# Fitting a minibinder to a grapevine Bet v I-family protein

How can a small protein cover greasy side chains while accommodating the charges around them? That is the problem at this site on a Bet v I/Major latex protein domain-containing protein from Vitis, where helices, strands and loops mix leucines and isoleucines with acidic residues and lysines. All structures and binding changes here are computed, and none has been checked by experiment.

Target: MAQIDKMETHVEKKSPANEFYEVFSSKAHLIPKACPDKIKSIEVVEGDWKSVGSVKLWTYCIGGNTSSSKERVEKKDDKNKSITFKALDGEVMKDFKSVISILEVSAKDDGSLVKWTLEYEKSNEKLLPPDAYLSLVISMSKEIDAYLLKA

Starting binder, 92 residues: MTKEELLRIADALAEFYESPQAKELLRAVREGDMIDALLEFIIHATEALNHPERYGLTEEDVEEIARKYKRLLEAEAKSEVPLFRDPDGRGR

The binder lays helix 3 against target I62, L128 and the helix running through D131 to K142, while its C-terminal loop meets target E8 and T9. Each variant is made from, and compared with, the working design, meaning the best so far.

## 1. L49F+N50Q

In helix 3, binder L49 and N50 rest on target L128, and N50 also touches target L127 and hydrogen-bonds to the L128 backbone. How would binding shift with L49F+N50Q?

It is predicted to weaken. F49 still meets L128, but Q50 only grazes target D95, and binder H51 loses its hydrogen bond to D95. Glutamine may be too long for the backbone bond, though either edit could be responsible.

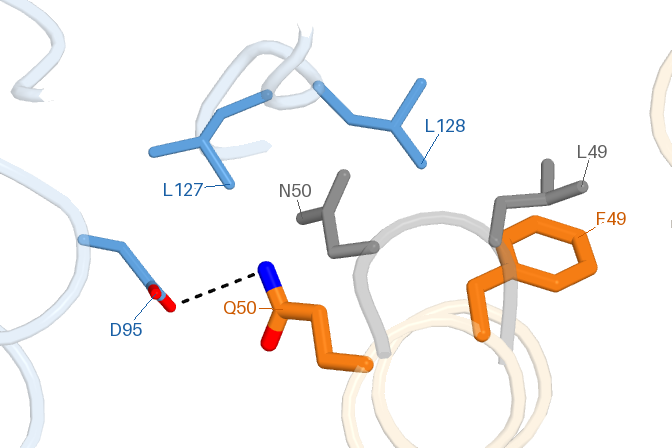
L49F+N50Q near target D95, L127 and L128, with old side chains gray, new ones orange and target residues blue. Throughout, dashed lines are the polar contacts of just the one model drawn; the text counts only contacts that most of the models share.

## 2. R85G

Binder loop residue R85 forms a salt bridge with target D131. Should we worry that R85G will wreck binding?

No, predicted binding holds level, and the edit is not kept. G85 merely brushes target E8 and T9. The bridge may be worth little, or new contacts, such as binder Y55 with target N65, may compensate.

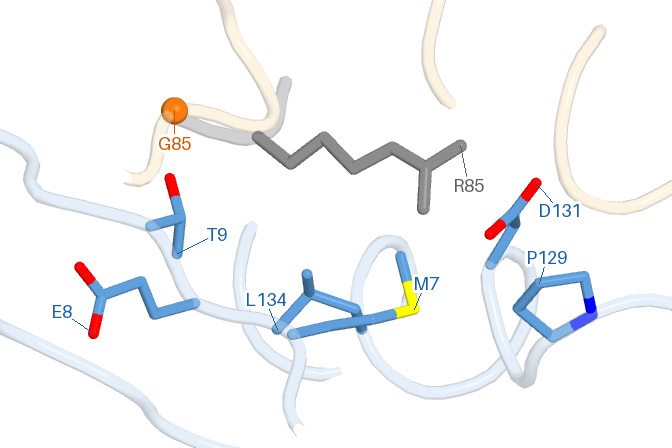
R85G near target E8, T9 and D131.

## 3. G32E

Binder G32, in a loop, hardly reaches target K142. How does G32E fare against the working design?

It fares better in the prediction and becomes the working design. E32 lies against K142, adding a salt bridge and a backbone hydrogen bond. Pairing an acid with this lysine probably explains the gain.

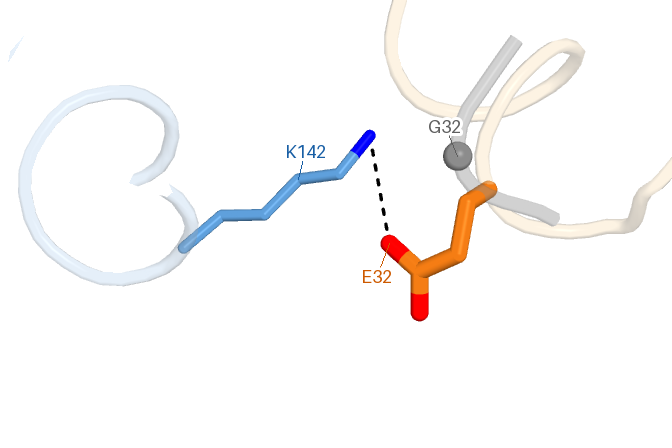
G32E beside target K142.

## 4. T46V

Binder T46, in helix 3, sits against target L128. Could T46V boost affinity?

No, affinity likely stays level, so T46 remains. Valine, similar in shape but nonpolar, touches both L128 and target A132. Small losses elsewhere, including binder F84 against target M7, may cancel any benefit.

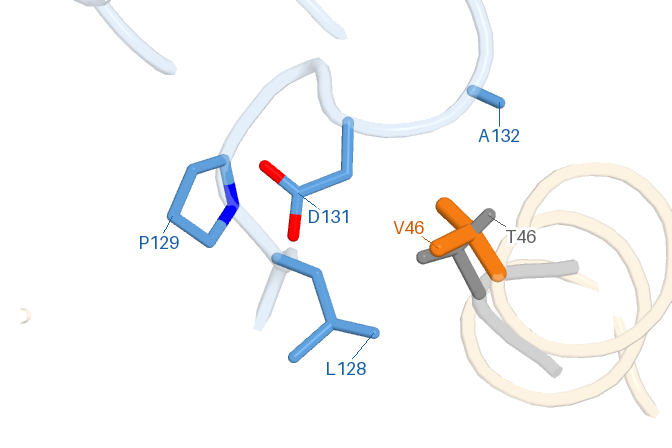
T46V near target L128 and A132.

## 5. H44T

Binder H44 leans from helix 3 onto target G63. Would switching to H44T improve the design?

No, it is a predicted setback and is dropped. T44 makes no lasting contact with the target. Short, branched threonine probably cannot reach the glycine, and it also tends to suit helices poorly.

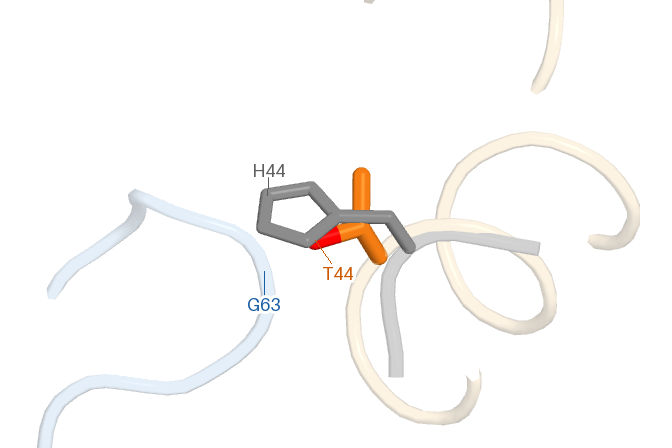
H44T near target G63.

## 6. F84M

Binder loop residue F84 nestles against target M7, L134 and I138. What would F84M do to binding?

Binding would probably not shift, and F84 stays. M84 retains L134 and I138, trading M7 for target S135. A large nonpolar side chain seems sufficient here, even without a ring.

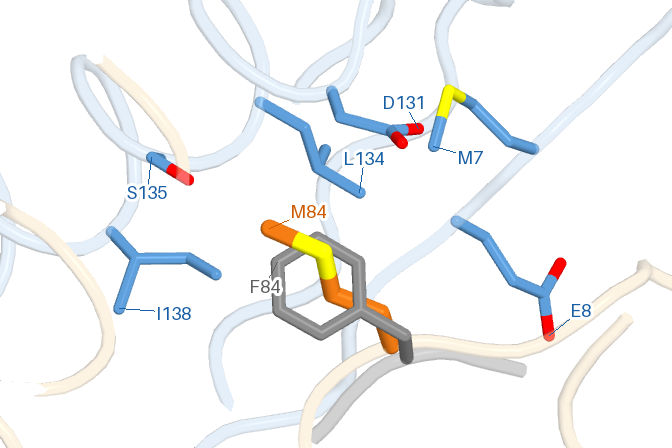
F84M among target M7, L134, S135 and I138.

## 7. F84N

F84N replaces that same ring on target M7, L134 and I138. Is there reason to fear for binding?

Yes, it is predicted to worsen, and the variant is discarded. The binder shifts, N84 rests on target T9, and binder L83 and R85 lose backbone hydrogen bonds to target T9 and E8. A small polar amide likely cannot anchor the loop on the greasy patch.

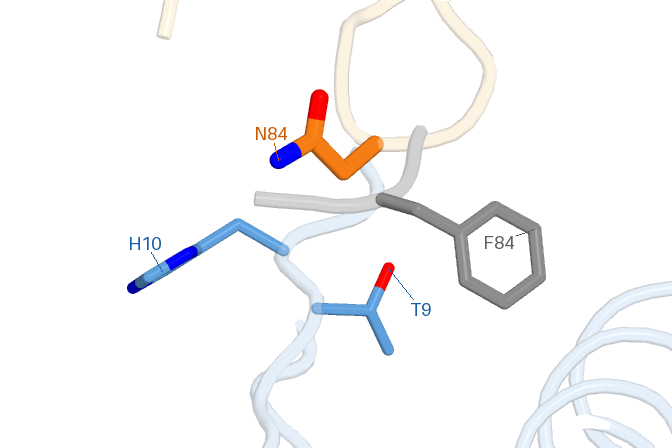
F84N near target T9 and H10, with the old binder laid onto the new pose.

## 8. L39Q

Binder L39, in helix 3, covers target S135, I138 and S139. How does L39Q compare?

It scores about equally in predicted binding and is not adopted. The binder repositions, with Q39 touching target I62 and hydrogen-bonding to S139 and the S135 backbone. These gains may offset losing I138 and the salt bridge from binder D36 to target K142.

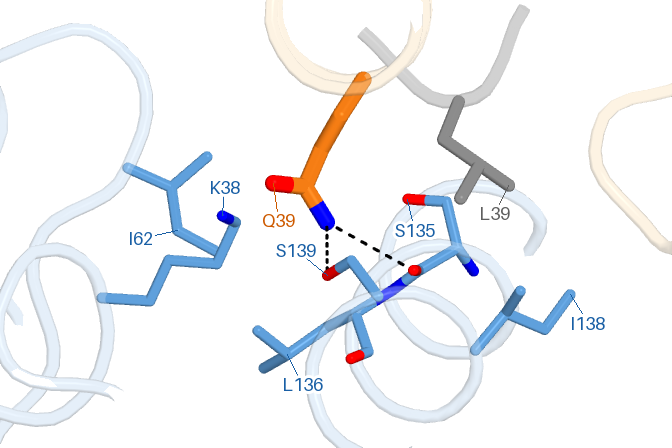
L39Q near target I62, S135, I138 and S139.

## 9. E32D+I42V

Binder E32 pairs with target K142, while I42 in helix 3 presses on target D131. Could E32D+I42V raise affinity?

Yes, it likely does, and both edits enter the working design. Each shorter side chain keeps its predecessor's contacts. Binder R85 gains contact with target E8, while F84 leaves target M7 and I138. These contacts do not explain the improvement, and neither edit can be credited alone.

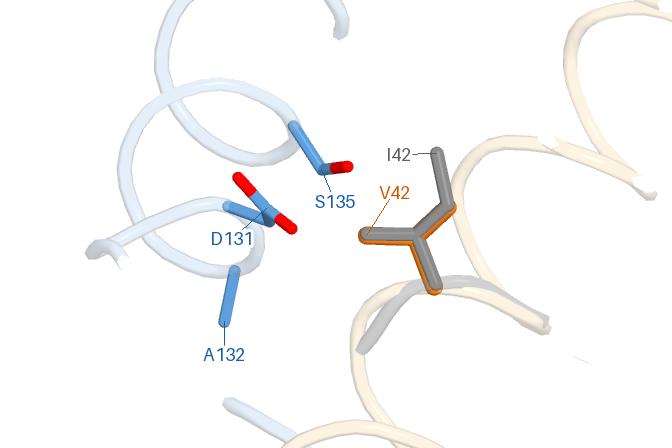
I42V near target D131, A132 and S135.

## 10. L73R

Binder L73, in helix 4, scarcely touches target D131. Would L73R be a step forward?

Yes, it is a predicted improvement and is carried forward. R73 forms a salt bridge with D131. Binder R92 gives up its own bridge there and settles on target K6, M7 and Y120. The long, positive side chain plausibly satisfies the aspartate while freeing the binder's tail.

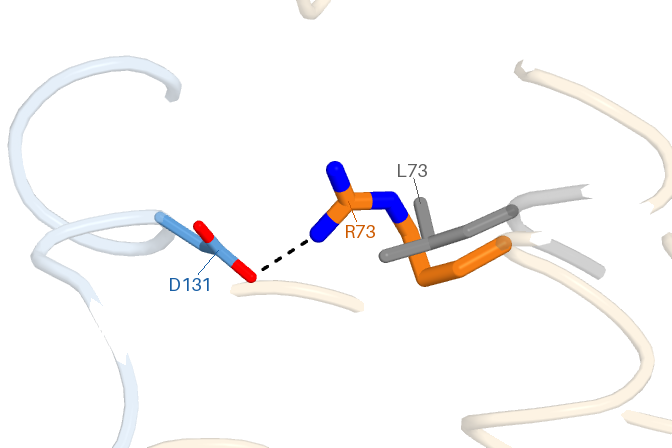
L73R beside target D131.

## 11. R85Y

Binder R85 now lies against target E8, their backbones hydrogen-bonded. How would binding respond to R85Y?

It would likely weaken sharply, so R85 stays. Y85 keeps both contacts, but binder R92 loses target K6, M7 and Y120. Since glycine was tolerated in an earlier design, the bulky ring displacing the tail is a likelier cause than lost charge alone.

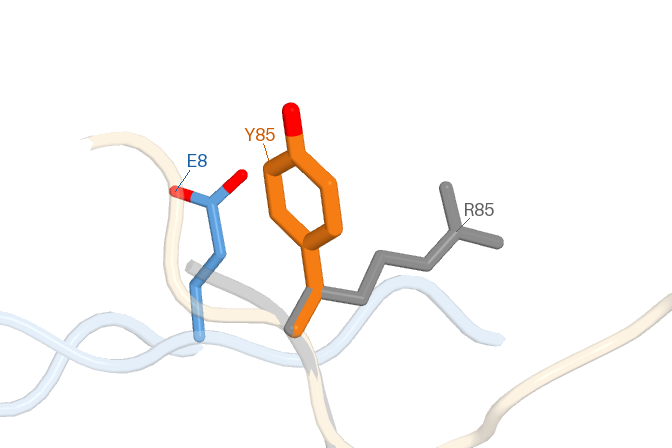
R85Y beside target E8.

## 12. D88N

Binder loop residue D88 has no persistent target contact. Might D88N harm binding?

No, predicted binding is essentially unchanged, and the edit is set aside. N88 finds no steady partner either, so the charge here probably matters little.

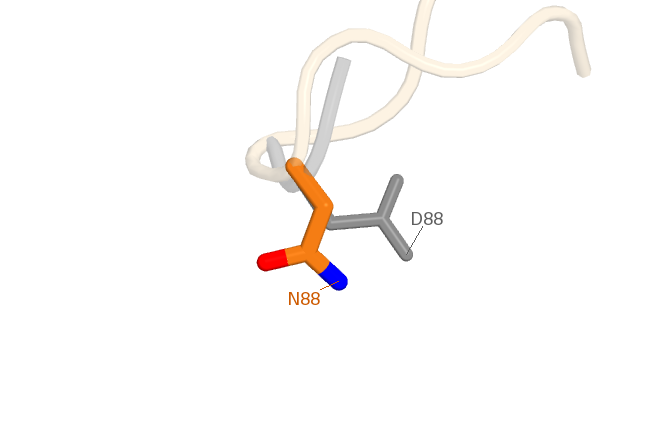
D88N, with no target residue close enough to be drawn.

## 13. H51R+R85Y

In the binder's loops, H51 hydrogen-bonds to target D95 and R85 contacts target E8. How does H51R+R85Y fare?

It fares far worse in the prediction and is rejected. R51 gains salt bridges to target E91 and D95, and Y85 holds E8, but binder R92 again leaves target M7. R85Y alone suffices for a large drop, and the new bridges fail to rescue it.

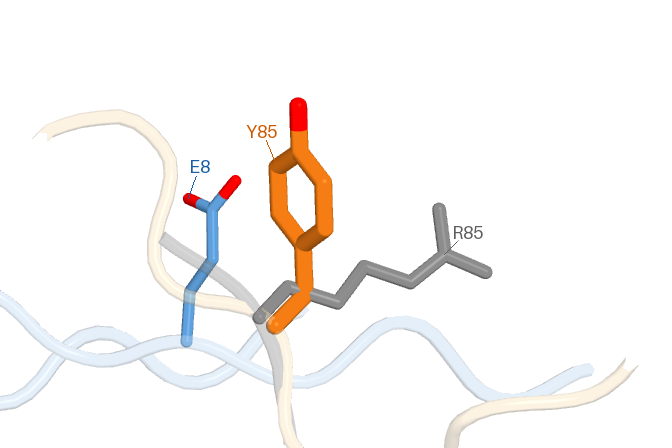
R85Y beside target E8 in the double variant.

## 14. L83V

Binder loop residue L83 makes a backbone hydrogen bond to target T9. Could L83V strengthen binding?

No, it is predicted to reduce binding greatly, so L83 stays. The bond survives, but binder F84 slips from target D131 toward I138, R85 stops packing against target E8, and Y55 loses target N65. Valine's branching next to the backbone may reshape the loop.

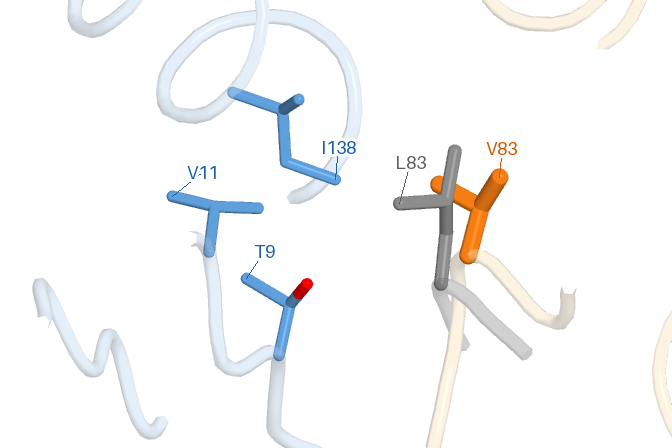
L83V near target T9, V11 and I138.

## 15. H44N

Binder H44 still rests on target G63. Would H44N be an upgrade?

No, it is predicted to be a lateral move and is not kept. N44 just skims G63. Its flat amide may mimic histidine better than threonine does, although so faint a contact explains little.

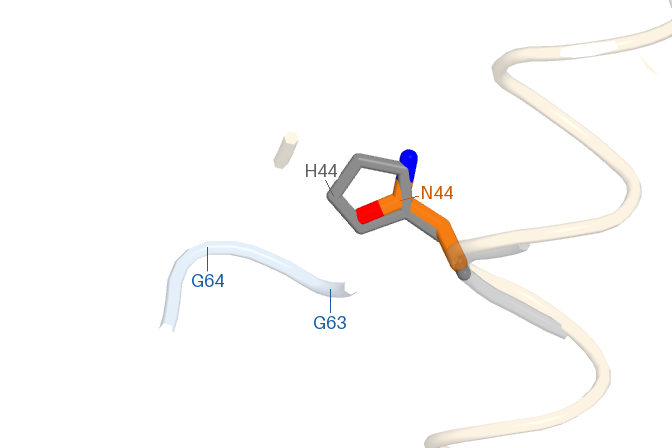
H44N near target G63 and G64.

## 16. E47L

Binder E47, in helix 3, sits near the like charge of target D95. Which way would E47L move binding?

Probably neither way, so E47 remains. L47 removes the repulsion and meets target I62 and A132, but binder Y55 loses its hydrogen bond to target N65. The effects may cancel.

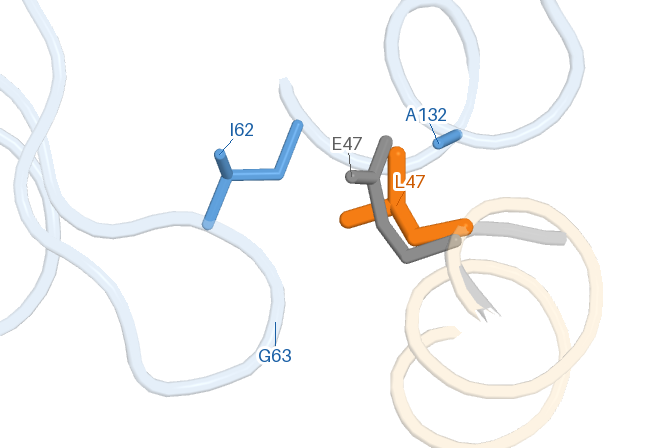
E47L near target I62, G63 and A132.

## The best design

The best design comes from variant 10. It carries G32D+I42V+L73R and is predicted to bind far better than the start, with a confidently modelled interface.

Final binder: MTKEELLRIADALAEFYESPQAKELLRAVREDDMIDALLEFVIHATEALNHPERYGLTEEDVEEIARKYKRLREAEAKSEVPLFRDPDGRGR

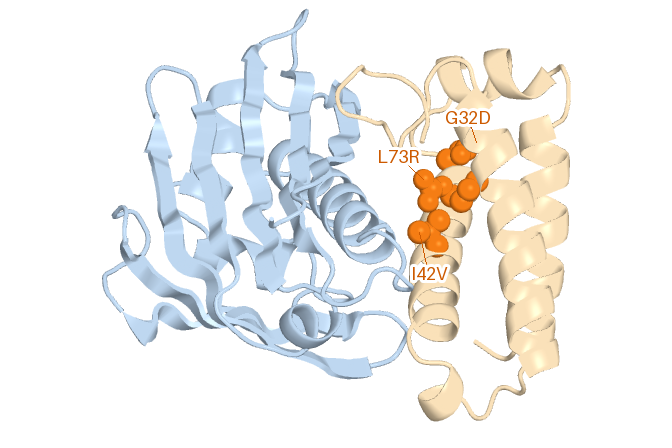
The final complex, with the target pale blue, the binder pale orange and side chains that differ from the start as orange spheres.

## What this target wants

The predictions favor a largely nonpolar helix 3 face, with binder L39, V42, I43, T46 and L49 covering target I62, L128 and the helix around S135. Position 46 accepts valine, and 39 accepts glutamine with a shifted pose. Binder N50 supplies a hydrogen bond to the target L128 backbone, and position 44 does better with histidine or asparagine than threonine.

Around this core, they favor matched charges: binder R73 for target D131, E40 for target K38, and D36 for target K142. An acid at binder 32 also appears helpful, though its K142 contact is not evident in the final model. Extra contacts alone, as with E47L, need not pay.

In the binder's C-terminal loop, the models prefer leucine at 83, a large nonpolar residue at 84 and arginine at 85, preserving backbone bonds to target E8 and T9 and leaving R92 on target K6, M7 and Y120. They argue against valine at 83, asparagine at 84, tyrosine at 85 and the combination L49F+N50Q.